The target is an AsnC family transcriptional regulator from Flavobacteriaceae: MENLDNTDLQILKQLQQDSNISIKDLAAKLFLTATPVYERIKRLEREGYIMKYVALLDKKKLNRGMTVFCNVRLKEHAKNVGANFVKDIVALPEIIECYNIAGDYDFMLKILVADMASYQDFVMNKLSTIENIGNTQSVFVMGEIKHSTELSF

The starting design is an 88-residue minibinder: SFHVFRFNVNGSLTGAEIRLFFLLIGQAFDMFLRYLKFREENPDGSGSPELEALKAEARRLLAVFEREAGDHPNMRDVIEFLRHVISQ

Structure prediction before any mutation:
Amino acid sequence: MENLDNTDLQILKQLQQDSNISIKDLAAKLFLTATPVYERIKRLEREGYIMKYVALLDKKKLNRGMTVFCNVRLKEHAKNVGANFVKDIVALPEIIECYNIAGDYDFMLKILVADMASYQDFVMNKLSTIENIGNTQSVFVMGEIKHSTELSF
Amino acid sequence: SFHVFRFNVNGSLTGAEIRLFFLLIGQAFDMFLRYLKFREENPDGSGSPELEALKAEARRLLAVFEREAGDHPNMRDVIEFLRHVISQ
């Protein structure tokens, strides 16, 4: 943050909204020529402020419209048991996020599937095969009110 | 308006009862989405044929849930939702 000026922050703000903008158009918005904007973007990438570029996909159109958060409590908390659980979770493509959390559960999984029948199949035939899962809580997402990757400046 | 209900399934994934609970909750979840859409389009609607169809389905599901699951904690929130729809 100490090495970011206002121009850098405006570049980051714009790229978060649409990274497909041309350097020429971005530079025009910032009242700069293309070369200094390009050099700033390359520095922001090199210094790790911009990690990578990805497309955001429409989950419903791609038959992944059901989101479920599954909280998991392990039976045992030995170090090797947690590591084996994490290894098994990472291998399941239906699980797009996994967090080690505080409280009554040890992990929170974000799962994308097509529908409730698909979730039931995933739970009974894939998730249930993972050793040391004790108790779970499946929380079904009824609607997605806000979903954003944007940081505020 | 957006109405908040908690549809949770808790328990061991290897329990014989969990399959029944997922099936039952799945049926109510589909009805919940239809009810939310109806209320979004008809915030103060009453006496409509669509609402009466939703209430009829809610009564049918409630009878199934009471017969198959009884007072099981996994069914408490979905039963509350079904009773809410019936009371409309």

The site centres on target strand G134 to F140, the following loop residues V141 and M142, nearby M66, and a helical face bearing M116, Y119, Q120, V123 and M124. The binder pairs its first strand with the target strand and lays its first helix alongside. All structures and outcomes here are computed by a structural model, so they are plausible but unmeasured.

## Mutant 1: L13K

Problem: Binder loop residue L13 rests against target V123, L127, S128 and T136. Assess whether L13K damages binding.

Solution: It doesn't; predicted binding is stable. K13 finds no lasting partner, which suggests that the leucine's contacts are dispensable. The start remains the working design.

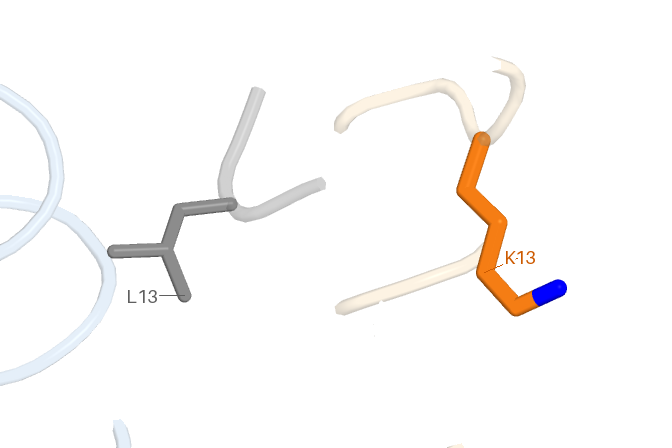
L13K, with the old binder laid onto the new pose, the old side chain gray and the new orange; target residues, blue elsewhere, are too distant to draw. The close-ups each come from a single predicted structure, whose polar contacts are dashed; the description keeps to bonds found in a majority of the models.

## Mutant 2: F22V

Problem: F22, in the binder helix, sits among target Y119, Q120, V123 and F140. I only have budget for mutants that improve binding. Does F22V qualify?

Solution: It doesn't; predicted binding goes down, and F22 stays. The mutant cannot be placed reliably, perhaps because valine is too short to fill this patch.

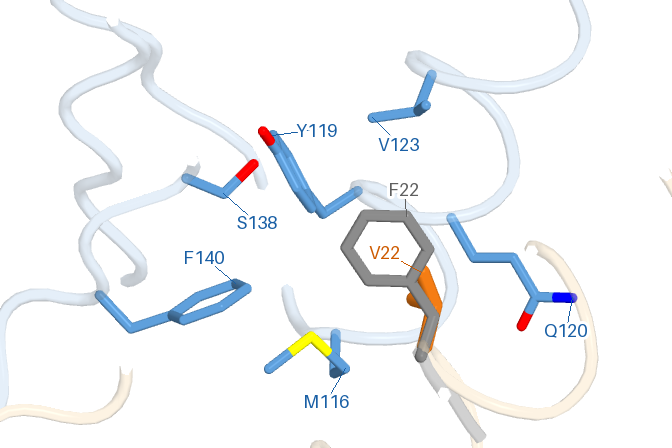
F22V with target M116, Y119, Q120, V123, S138 and F140.

## Mutant 3: G26I

Problem: Binder helix residue G26 only grazes target M116. Does G26I impair binding?

Solution: Yes, modelled binding is impaired, and G26 stays. No dependable pose emerges; there may be too little room here for a branched side chain.

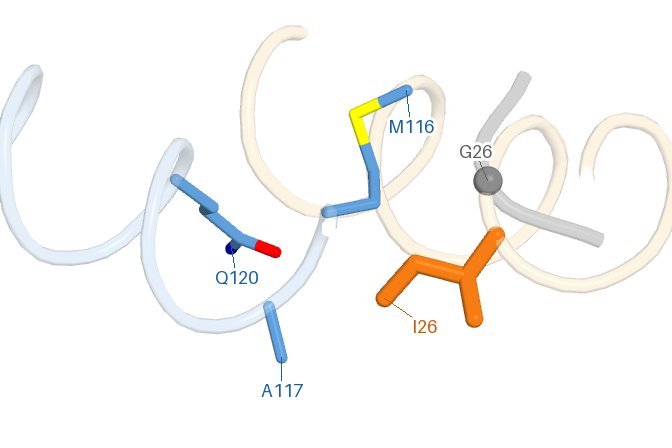
G26I with target M116, A117 and Q120.

## Mutant 4: R6Q/N8L

Problem: On the binder strand, R6 brushes target Q137, and N8 lightly meets target Q137, S138 and V139. Does R6Q/N8L raise, lower or preserve binding?

Solution: It lowers predicted binding, so neither change is kept. The binder's placement becomes uncertain, and the faint original contacts don't explain the loss.

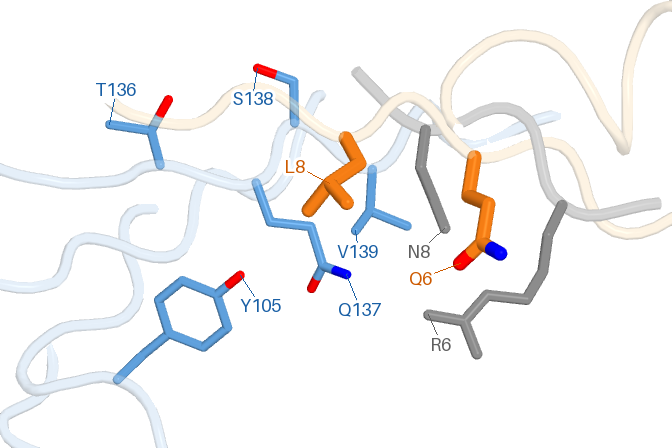
R6Q/N8L laid onto the earlier pose, with target Y105 and T136 to V139.

## Mutant 5: F29Y

Problem: Binder helix residue F29 lies against target M66, M116 and M142. Could F29Y give a tighter hold?

Solution: Yes, a far tighter predicted hold, and this becomes the working design. Y29 keeps those methionines, adds target F140 and hydrogen-bonds to the backbone of target V141. The new hydroxyl probably anchors a ring already suited to its nonpolar surroundings. The strand pairing also slides, with binder F7 replacing V9 opposite target S138.

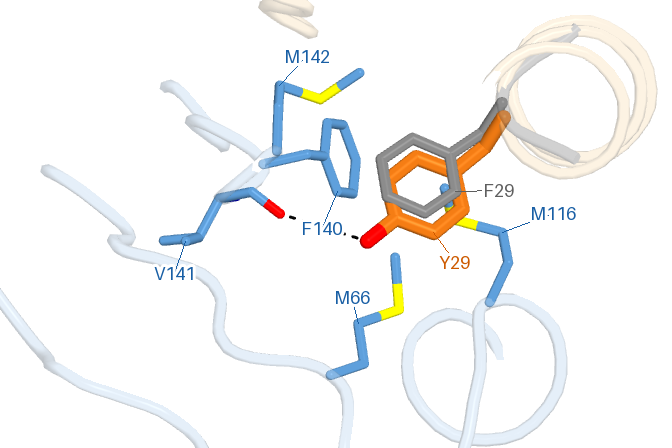
F29Y with target M66, M116 and F140 to M142.

## Mutant 6: F5H

Problem: Binder strand residue F5 forms a backbone hydrogen bond with target F140 and leans on both F140 and M142. Assess whether F5H damages binding.

Solution: It does; predicted binding suffers greatly, and F5 stays. H5 holds no steady contact, and the pose shifts, returning binder V9 to target S138. The more polar histidine seems unable to secure this end of the strand against nonpolar side chains.

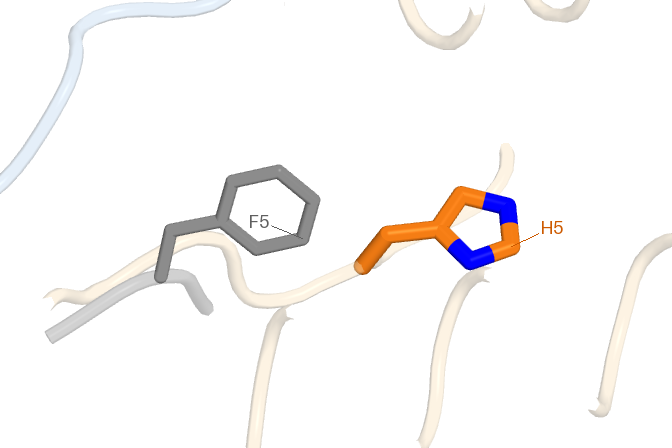
F5H, with the old binder laid onto the new pose and no target residue near enough to draw.

## Mutant 7: F7Y/N8S

Problem: Binder F7 pairs backbones with target S138 and touches target F140, while its strand neighbour N8 hydrogen-bonds to target Q137. Does F7Y/N8S qualify for a budget reserved for better binders?

Solution: It doesn't; predicted binding falls sharply, and both changes are dropped. Y7 pairs with target F140 instead and reaches M142, S8 only skims target Q137 and S138, and binder L13 regains contact. The strand appears to slip, though either change could be responsible.

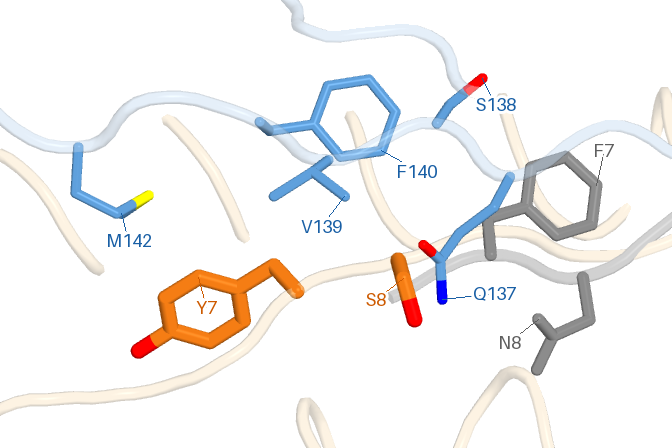
F7Y/N8S, with the old binder laid onto the new pose, beside target Q137 to F140 and M142.

## Mutant 8: F22E/F32R

Problem: In the binder helix, F22 now contacts target M116, Y119, Q120 and V123, and F32 contacts target M142. Does F22E/F32R impair binding?

Solution: Yes, predicted binding is severely impaired, and the working design stands. No reliable pose is found. Charges are probably costly against these largely nonpolar surfaces, but the two effects cannot be separated.

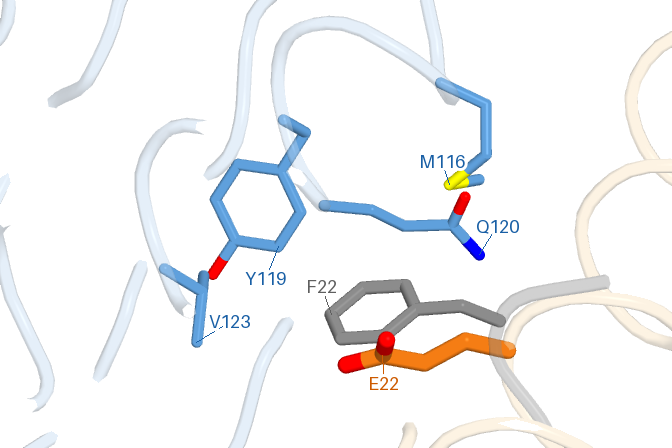
F22E with target M116, Y119, Q120 and V123.

## Mutant 9: F7L

Problem: Binder F7 still pairs with target S138 and rests on target F140. Consider F7L. Does it raise, lower or preserve binding?

Solution: It raises predicted binding and joins the working design. L7 makes the same contacts, so they don't explain the gain. Leucine may simply fit beside the target's ring more comfortably.

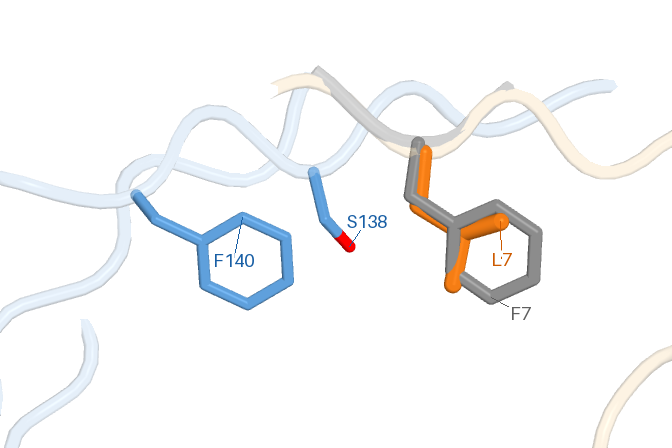
F7L with target S138 and F140.

## Mutant 10: V9I/N10D

Problem: Binder strand residue V9 pairs backbones with target T136, and N10, in the following loop, grazes target G134 and N135. Could V9I/N10D tighten the hold?

Solution: Yes, the modelled hold is tighter, and both changes are carried forward. I9 and D10 repeat the old contacts, leaving it unclear which change helps, or why.

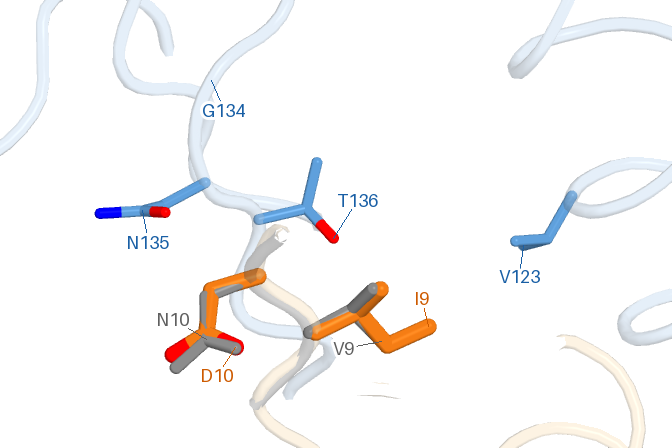
V9I/N10D with target V123, G134, N135 and T136.

## Mutant 11: F22N

Problem: Binder F22 nestles against M116, Y119, Q120 and V123 of the target helix. Assess whether F22N damages binding.

Solution: It does; predicted binding suffers badly, and F22 is retained. As with valine and glutamate here, no trustworthy pose results. All three lack the large nonpolar ring that this patch seems to need.

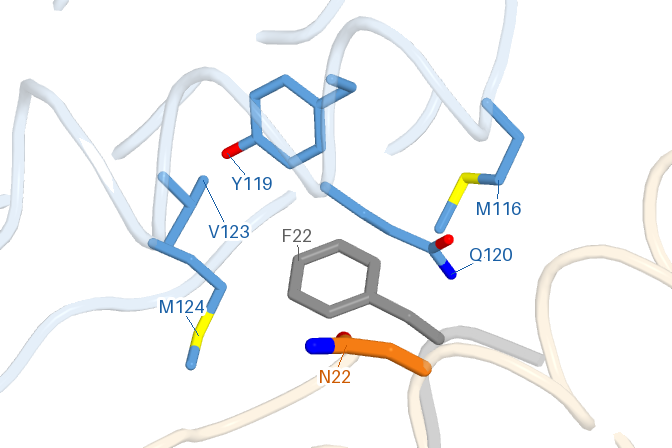
F22N with target M116, Y119, Q120, V123 and M124.

## Mutant 12: F32I

Problem: Binder helix residue F32 leans on target M142. I can only fund improvements in binding. Does F32I qualify?

Solution: It doesn't; predicted binding goes down, and the change is set aside. I32 still meets target M142, and binder L36 joins it, so the contacts don't account for the decline.

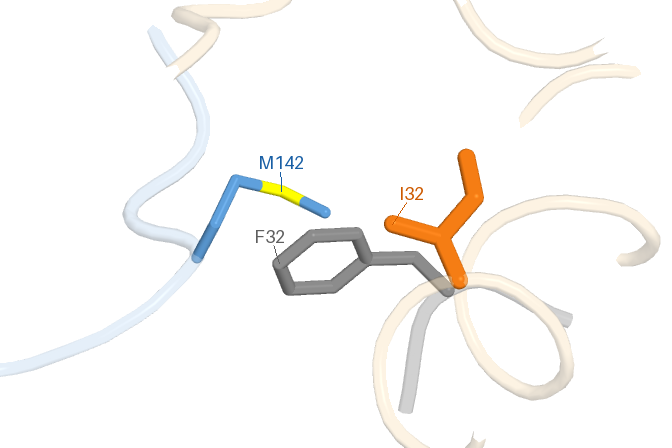
F32I with target M142.

## Mutant 13: N8T

Problem: Binder strand residue N8 lies against target Q137 and hydrogen-bonds to it. Does N8T impair binding?

Solution: No; predicted binding is left about intact, and the working design keeps N8. T8 only brushes target T136 and Q137, while binder D10 settles against target N135. The lost hydrogen bond is probably either minor or compensated.

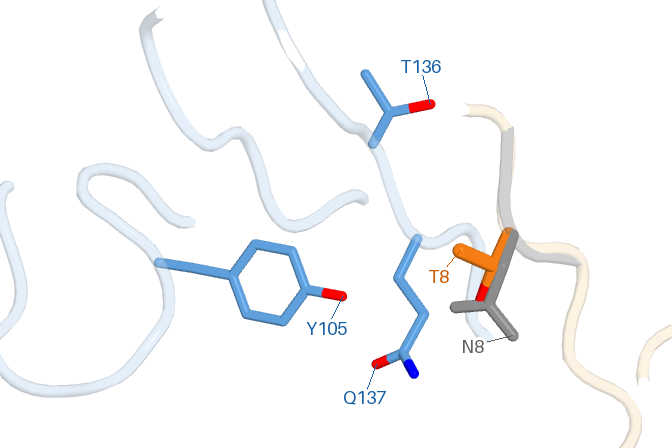
N8T with target Y105, T136 and Q137.

## Mutant 14: H3F

Problem: Binder loop residue H3 scarcely reaches target M142. Does H3F raise, lower or preserve binding?

Solution: It roughly preserves predicted binding and is not adopted. F3 makes the same marginal contact, so the position probably lies too far out to matter much.

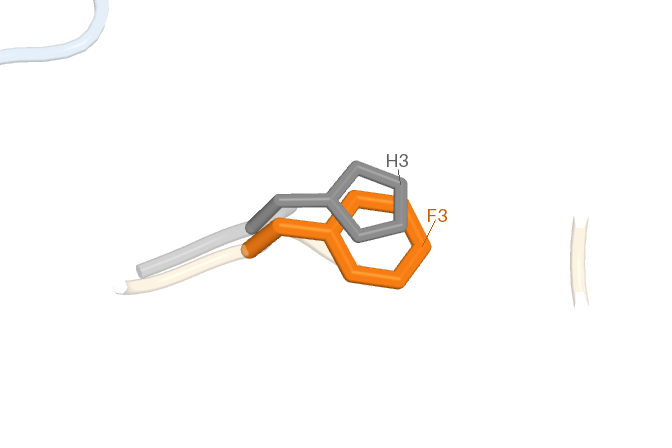
H3F, with no target residue close enough to draw.

## Mutant 15: G15E/F32A

Problem: In the binder helix, G15 hardly meets target M124, while F32 rests on target M142. Could G15E/F32A give a tighter hold?

Solution: Yes, the predicted hold is tighter, and both changes enter the working design. E15 lies against target M124. A32 nearly loses target M142, but binder L33 and L36 now contact it, and binder Y29 presses on target V141. The longer side chain at 15 may add useful surface, and alanine may let the helix settle closer, but neither change is tested alone.

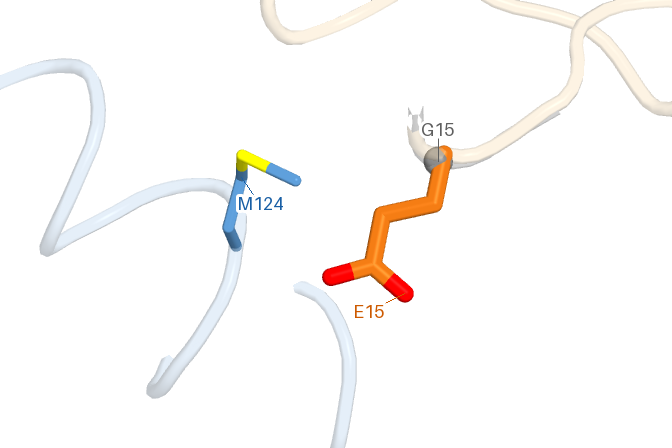
G15E with target M124.

## What the target wants

The best design, predicted to bind far better than the start, carries F7L/V9I/N10D/G15E/F29Y/F32A: SFHVFRLNIDGSLTEAEIRLFFLLIGQAYDMALRYLKFREENPDGSGSPELEALKAEARRLLAVFEREAGDHPNMRDVIEFLRHVISQ

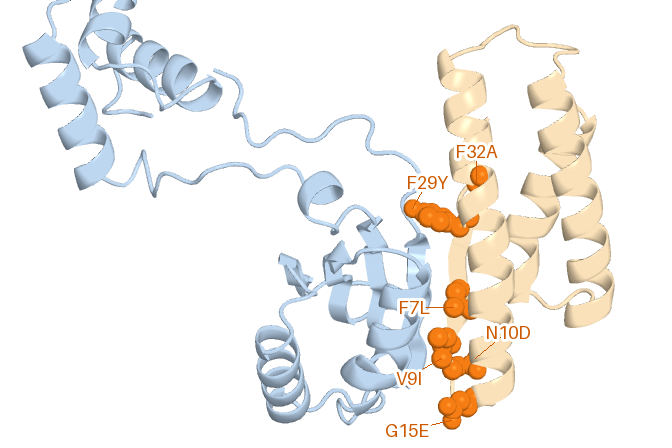
The final complex, with the target pale blue, the binder pale orange and side chains that differ from the start as orange spheres.

The predictions favor a binder strand whose positions 5, 7 and 9 pair with the backbones of target F140, S138 and T136. Nonpolar side chains suit it: phenylalanine at 5, leucine at 7 and isoleucine at 9, the last tested only alongside D10.

On the binder helix, they favor phenylalanine at 22 against the target helix and, as the largest gain, tyrosine at 29, which combines methionine packing with a hydrogen bond to the target backbone. Binder E15, I18 and R19 cover target M124, while binder L33 and L36 cover target M142. E15 and A32 are supported only as a pair.

The predictions argue against small or polar residues at binder position 22, histidine at 5, isoleucine at 26 or 32, and the pairs R6Q/N8L, F7Y/N8S and F22E/F32R.